Engineer: The target is a DNA-binding HxlR family transcriptional regulator from Bacteroidota, or possibly one domain of it: MDLVEPISHQACTGMLTAVGDSLYVIGGKWKLRVIVALRGGNKRFNEIQRTLDGISARVLSSELKELEMNGFVKRIVHTQSPVVVEYQITDYAGTLNEVLQALAEWGTQHRDKIRRER

The starting design is a 92-residue minibinder: SSEEVRERRRAIQRLILELARAREQGEDPERIRSLASEIERRFLDLGEDSGDLETAYTAFQSLGDFYIAFMGDPDKADAAFDRAGDVLDRLQ

Modelled complex:
């Protein structure tokens, strides 16, 4: 009598690791929304802040530093008069296009479900 | 005058370039603090006593940018952006 082998633990662990790595880099309330805000063009810090309504300068500063460190955003300093600092998405941020599309599609479907129930 | 405002802005620009150079070269922390304090003071002066709301707005926005980009001080940046917003409300 042969026992059915349990489902591979390695497959579950692989998924947990990959999702964990993704969330480590792009997770949280704001990082992907910052990227979306910058897809419309370069913005100054307070323009991003206004676009994302409700984000504090402390949080946005931290999110931008992490996005810069991971190669999704670059800071552009214009030292002409007056001094202007802008933020720009990089080409590497393009690797997130399918992720953003999937999140937007799921988010829309979830919002529609909630509206039907409320 | 507009020429006076432009010269004040150029003076700030030169100080910011000097600060950036000093930090890159690992110069004395006291000099870096002194340059940063002078830049802060000049932005505040430009925002407070220019006599022109558009100049004040731009000065406080640039001060906020300075705090973020060169000082890593989001609390002071937020205060500067709030002052820019107050000026903007008066322009409307």
């Amino acid at each position: 009598m042969d026992l059915v082998e349990p489902i591979s633990h390695q497959a579950c662990t692989g998924m947990l690791t990959a999702v964990g790595d993704s969330l480590y880099v792009i997770g949280g309330k704001w990082k992907l929304r910052v990227i979306v805000a910058l897809r419309g063009g370069n913005k100054r810090f307070n323009e991003i802040q206004r676009t994302l309504d409700g984000i504090s300068a402390r949080v946005l500063s931290s999110e931008l530093k992490e996005l810069e460190m991971n190669g999704f955003v670059k800071r552009i300093v214009h030292t002409q008069s007056p001094v202007v600092v802008e933020y720009q998405i990089t080409d590497y941020a393009g690797t997130l296009n399918e992720v953003l599309q999937a999140l937007a599609e799921w988010g829309t479907q979830h919002r529609d479900k909630i509206r039907r129930e409320r | 005058s507009s020429e006076e405002v432009r010269e004040r802005r150029r003076a700030i620009q030169r100080l910011i370039l000097e600060l950036a150079r000093a930090r890159e070269q690992g110069e004395d922390p006291e000099r870096i603090r002194s340059l940063a304090s002078e830049i802060e003071r000049r932005f505040l002066d430009l925002g407070e006593d220019s006599g022109d709301l558009e100049t004040a707005y731009t000065a406080f926005q640039s001060l906020g940018d300075f705090y973020i980009a060169f000082m890593g001080d989001p609390d002071k940046a937020d205060a500067a952006f709030d002052r820019a917003g107050d000026v903007l409300d008066r322009l409307q």

Where do they meet?

Analyst: The binder's helices 1 and 3 meet a target loop, T79 to V83, and the strands flanking it. Helices 3 and 4 also reach a helical patch of the target that includes F45, N46, A57 and R58. All structures and outcomes here are a model's predictions, plausible but untested by experiment.

Engineer: What does F70->L do in the binder's helix 3?

Analyst: It is expected to hurt. F70 rests against the target's V77, and with leucine the complex has no reliable placement. The smaller side chain may cover that hydrophobic surface less well.

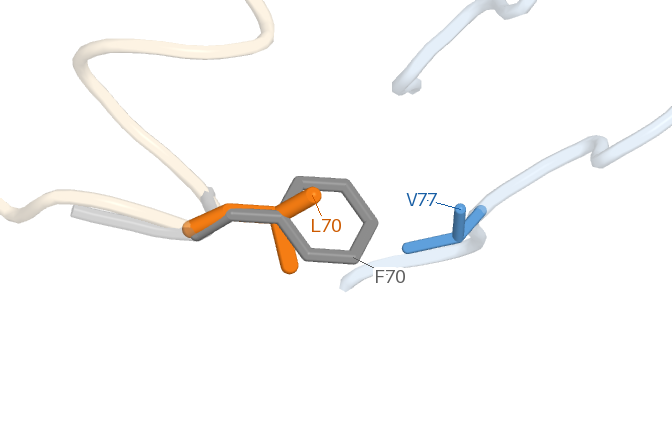
F70->L beside the target's V77, with the old side chain gray, the new one orange and target residues blue. Here and below, any dashes link polar atoms that lie close in one sampled model; the description keeps to bonds found in a majority of the models.

Engineer: And R10->Q, in helix 1?

Analyst: That is predicted to be neutral. R10 has no consistent partner, and glutamine only grazes the target's S81, so little seems at stake. The starting sequence remains the working design.

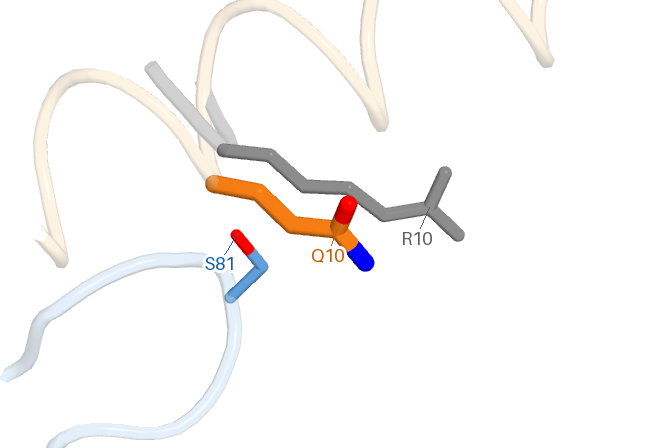
R10->Q near the target's S81.

Engineer: How does D65->S fare in helix 3?

Analyst: It scores below the working design. D65 forms a salt bridge with the target's R44, and both hydrogen-bonds to the backbone of target V85 and packs against that residue. Serine is shorter and uncharged, which may be why the mutant's position is uncertain.

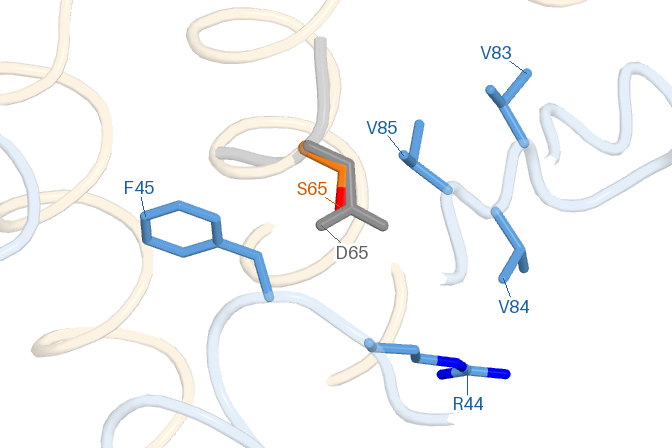
D65->S with target residues R44, F45 and V83 to V85.

Engineer: What about D78->E, in helix 4?

Analyst: It ranks higher and enters the working design. Both side chains pack against the target's A57, so the contacts leave the gain unexplained. Glutamate's extra reach or greater helix propensity could contribute.

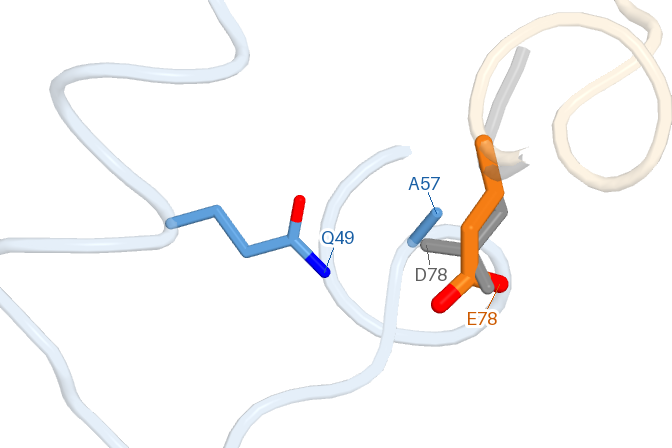
D78->E near the target's Q49 and A57.

Engineer: What happens with P74->Y in the same helix?

Analyst: Predicted binding is weaker. Proline sits against the target's A57, R58 and S61. Tyrosine keeps the latter two and hydrogen-bonds to S61, while binder E78 gains a bond to the backbone of A57. But position 74 loses A57, and packing on the target's S81 and V85 disappears elsewhere. A compact fit may matter more than added hydrogen bonds.

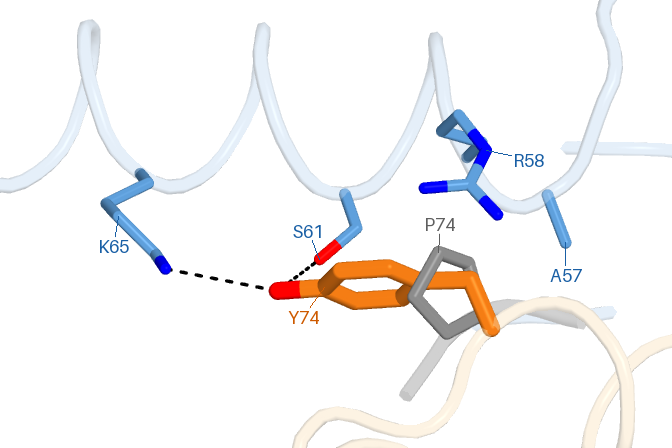
P74->Y with the target's A57, R58, S61 and K65.

Engineer: And Q61->K, in helix 3?

Analyst: It is predicted to be deleterious. In the working design, Q61 lies against the target's R44. Lysine puts a positive charge beside that arginine, and the two probably repel.

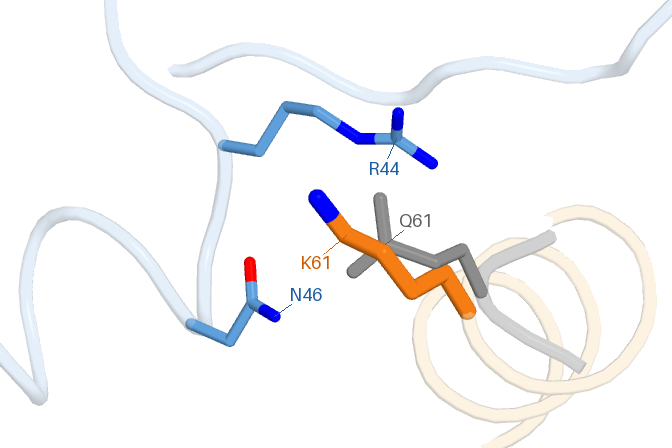
Q61->K near the target's R44 and N46.

Engineer: Suppose S62->D in helix 3 comes with D75->Y and E78->I in helix 4.

Analyst: That mutant ranks far lower and has no dependable docked position. It replaces S62, which hydrogen-bonds to the backbone of target V83; D75, which pairs with target R58; and E78, which packs on target A57. Any of these changes could be responsible.

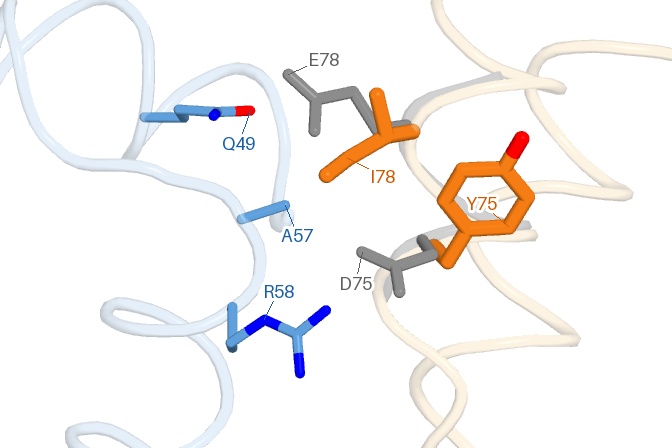
E78->I and D75->Y overlaid on the earlier design's pose, with the target's Q49, A57 and R58.

Engineer: What about R9->K, I68->N and F81->L, in helices 1, 3 and 4?

Analyst: Together they are expected to hurt badly, and the model cannot place the mutant with confidence. R9 touches the target's S81, I68 its F45, and binder F81 both its F45 and N46. Making one neighbor of F45 polar and shrinking another could weaken a hydrophobic cluster, though the mutations aren't separated.

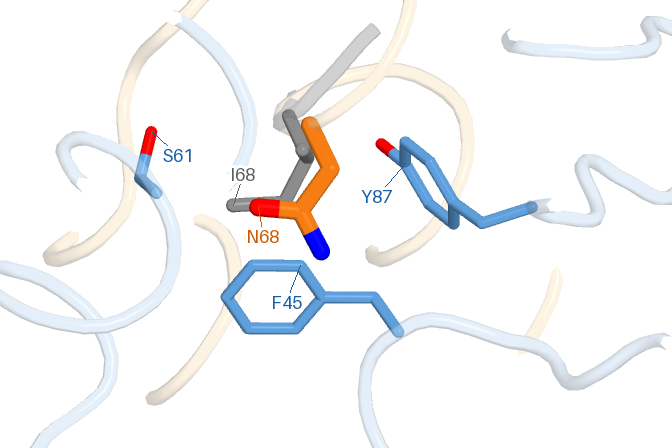
I68->N overlaid on the earlier design's pose, with the target's F45, S61 and Y87.

Engineer: How about L17->Y in helix 1, along with D65->S and D75->Y?

Analyst: This scores far below the working design, with no trustworthy pose. L17 normally packs on the target's T79, and the two aspartates form salt bridges with its R44 and R58. D65->S is unfavorable alone, so it likely contributes; the share of each tyrosine is unclear.

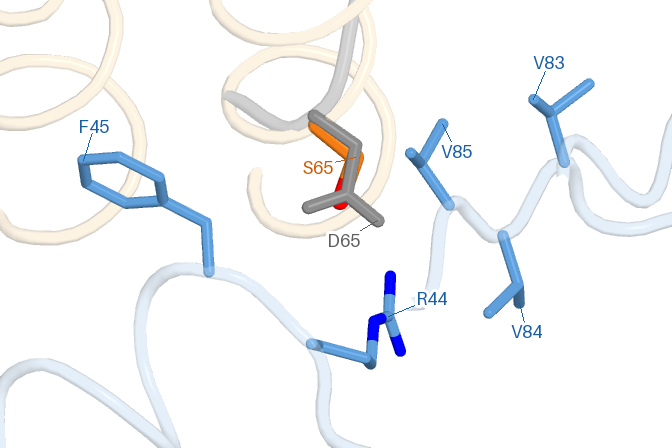
D65->S overlaid on the earlier design's pose, with the target's R44, F45 and V83 to V85.

Engineer: Take Q61->M and S62->W in helix 3, with G85->Y in helix 4.

Analyst: Predicted binding is stronger, and all three join the working design. Position 61 shifts from the target's R44 to its N46. W62 trades serine's bond to the backbone of target V83 for one to that of S81, and spreads across S81, P82 and V83. Where glycine had no stable contact, Y85 hydrogen-bonds to the target's N46 and R50. Binder I12, Q13 and I16 also gain packing on target P82, while R9 and A69 lose some of theirs. Broader coverage plausibly explains the gain, but no single mutation can be credited.

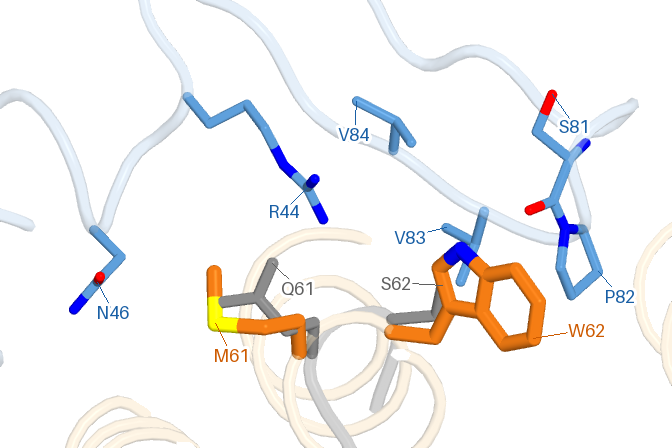
S62->W and Q61->M with the target's R44, N46 and S81 to V84.

Engineer: What does F43->L in helix 2 do alongside M61->E and E78->Q?

Analyst: The combination is predicted to be strongly deleterious. E61 gains salt bridges with the target's R44 and R50, and Q78 keeps glutamate's contacts with target Q49 and A57. However, L43 gives up phenylalanine's packing on target P82 and V83, and helix 1 loses contacts with that loop too. The new charge pairs may not make up for a looser fit there.

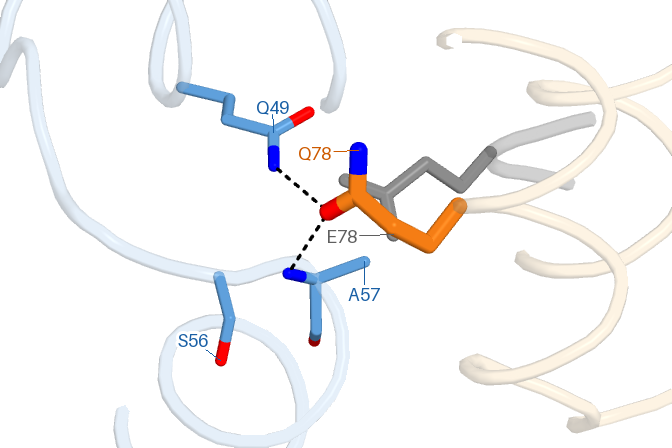
E78->Q with the target's Q49, S56 and A57.

Engineer: And F43->L with R9->E and E78->D?

Analyst: That ranks much lower, and its placement is unresolved. R9 only skims the target loop, whereas F43 packs on it and E78 hydrogen-bonds to target Q49. E78->D reverses an earlier gain, and F43->L is shared with the previous mutant, so both are suspects.

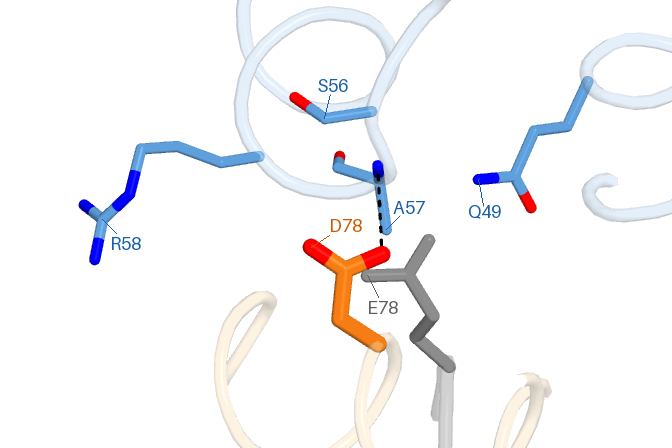
E78->D with the target's Q49 and S56 to R58.

Engineer: What about D65->W alone?

Analyst: Predicted binding is much weaker, with no convincing pose. Tryptophan cannot reproduce the salt bridge to target R44, and may crowd target V84 and V85. Since both a small and a large replacement fare poorly, aspartate's charge and shape appear to matter.

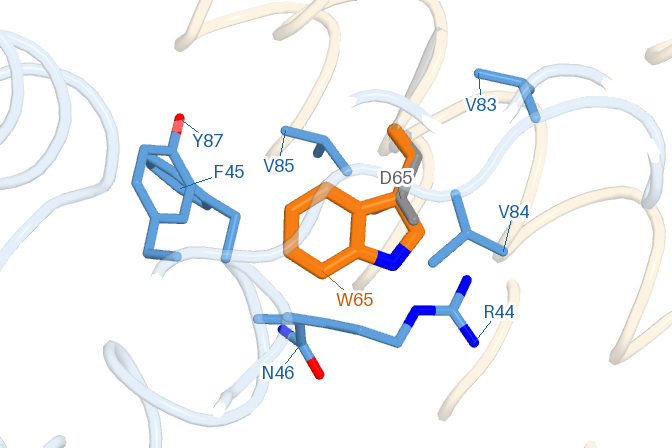
D65->W overlaid on the earlier design's pose, with the target's R44 to N46, V83 to V85 and Y87.

Engineer: How does W62->V compare?

Analyst: It scores well below the working design, a large drop. Valine keeps only the target's V83, losing the packing on S81 and P82 and the backbone hydrogen bond. Binder I12 and Q13 lose loop contacts as well. This single change suggests that tryptophan's broad ring and NH donor help seat the loop.

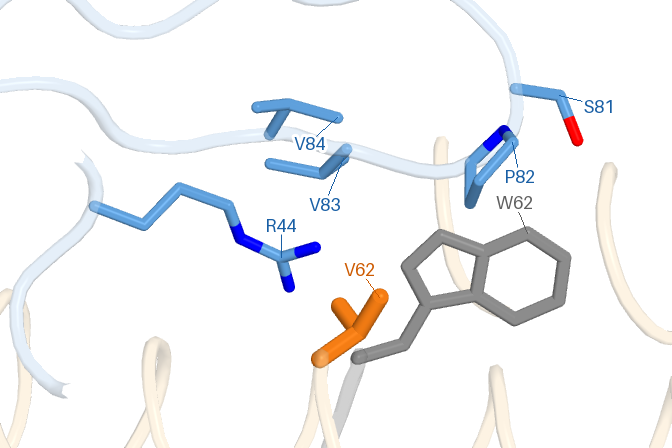
W62->V with the target's R44 and S81 to V84.

Engineer: And G72->D, in the loop between helices 3 and 4?

Analyst: It is predicted to be beneficial, so the working design takes it. Glycine has no lasting target contact, while aspartate forms a salt bridge with the target's K65. That added charge pair is the likely reason.

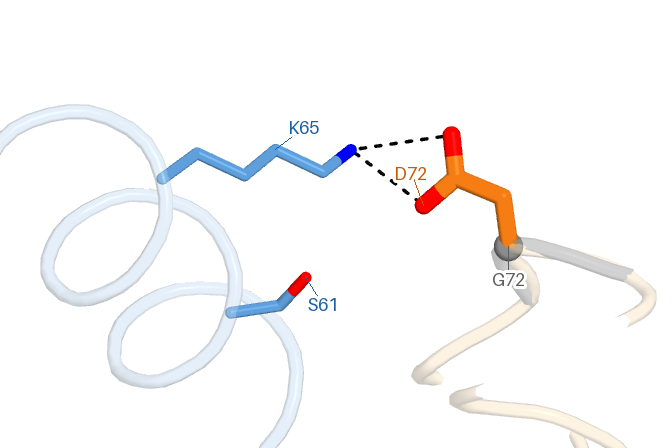
G72->D near the target's S61 and K65.

Engineer: What does R9->E do by itself?

Analyst: It ranks about level and is not kept. R9 now packs on the target's P82, and glutamate just brushes it. Tolerance of a charge reversal suggests a peripheral position, and points toward F43->L or E78->D in the earlier triple mutant.

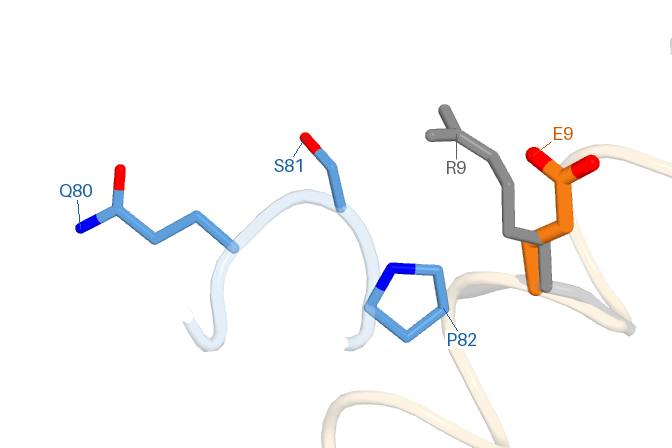
R9->E near the target's Q80, S81 and P82.

Engineer: What about M61->L, F66->R and I68->W, all in helix 3?

Analyst: They are expected to hurt severely, leaving the binding geometry uncertain. M61 packs on the target's N46, F66 lightly touches its V83, and I68 packs on its F45 while bonding through the backbone to its R75. New charge and bulk could disrupt this face, but the cause isn't isolated.

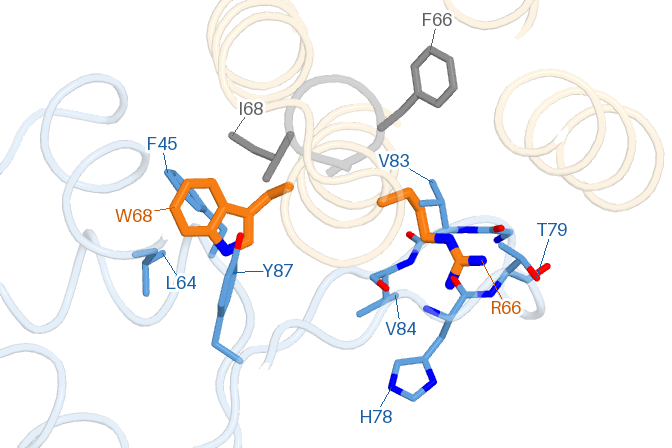
I68->W and F66->R overlaid on the earlier design's pose, with target residues including F45, V83 and Y87.

Engineer: And I16->V and L17->Q in helix 1, with G51->E in a loop?

Analyst: This mutant scores above the working design and replaces it. Leucine has only a glancing contact with the target's T79, while Q17 packs on it and hydrogen-bonds to its backbone. V16 keeps T79 but lets go of target P82 and V83. Position 51 has no steady contact either way. The new bond may help, though the credit can't be divided.

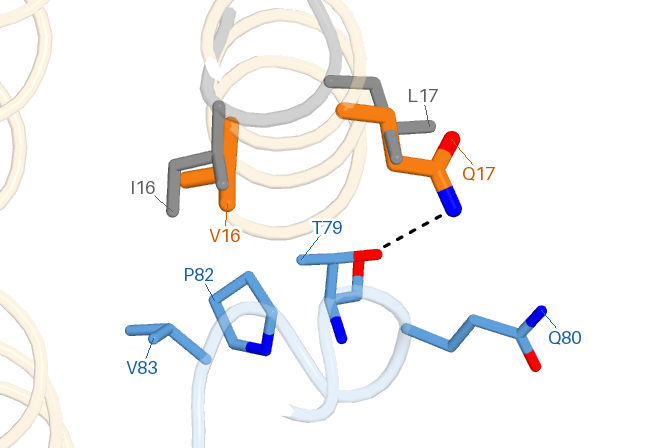
I16->V and L17->Q with the target's T79, Q80, P82 and V83.

Engineer: Which design comes out best overall?

Analyst: That one, carrying I16->V, L17->Q, G51->E, Q61->M, S62->W, G72->D, D78->E and G85->Y. It ranks far higher than the start, and its interface is modelled with confidence: SSEEVRERRRAIQRLVQELARAREQGEDPERIRSLASEIERRFLDLGEDSEDLETAYTAFMWLGDFYIAFMDDPDKAEAAFDRAYDVLDRLQ

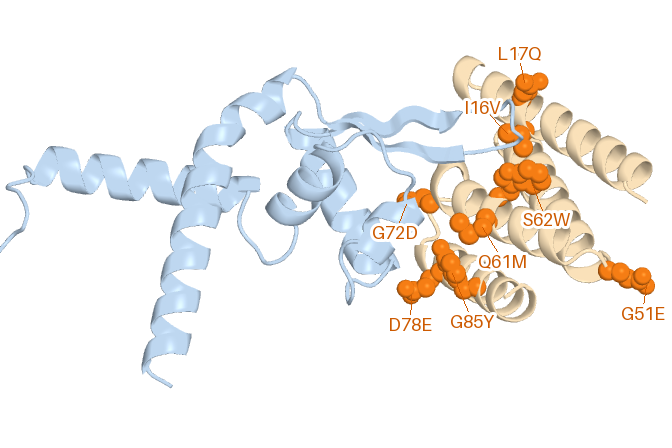
The final complex, with the target pale blue, the binder pale orange and side chains that differ from the start as orange spheres.

Engineer: So what does this target want from a binder?

Analyst: The predictions favor aromatic packing around the target's T79 to V83 loop and the neighboring V77. Binder W62 and F70 have direct support from single mutations, and F43 has support only from combinations. Binder I68 and F81 cover the target's F45, while compact P74 suits the surface at its A57.

They also favor acidic side chains facing the target's positive ones: binder D65 at R44, D72 at K65 and, less certainly, D75 at R58. Glutamate is preferred to aspartate at binder position 78. Binder Q17, M61 and Y85 add contacts with the target's T79, N46 and R50, although each arrives as part of a group. Binder positions 9 and 10 look tolerant.

The changes to avoid are shrinking the aromatics at 62 and 70, replacing D65, putting a bulky ring at 74, and placing positive charge at 61 beside the target's R44. Extra polar contacts do not appear to compensate for lost packing.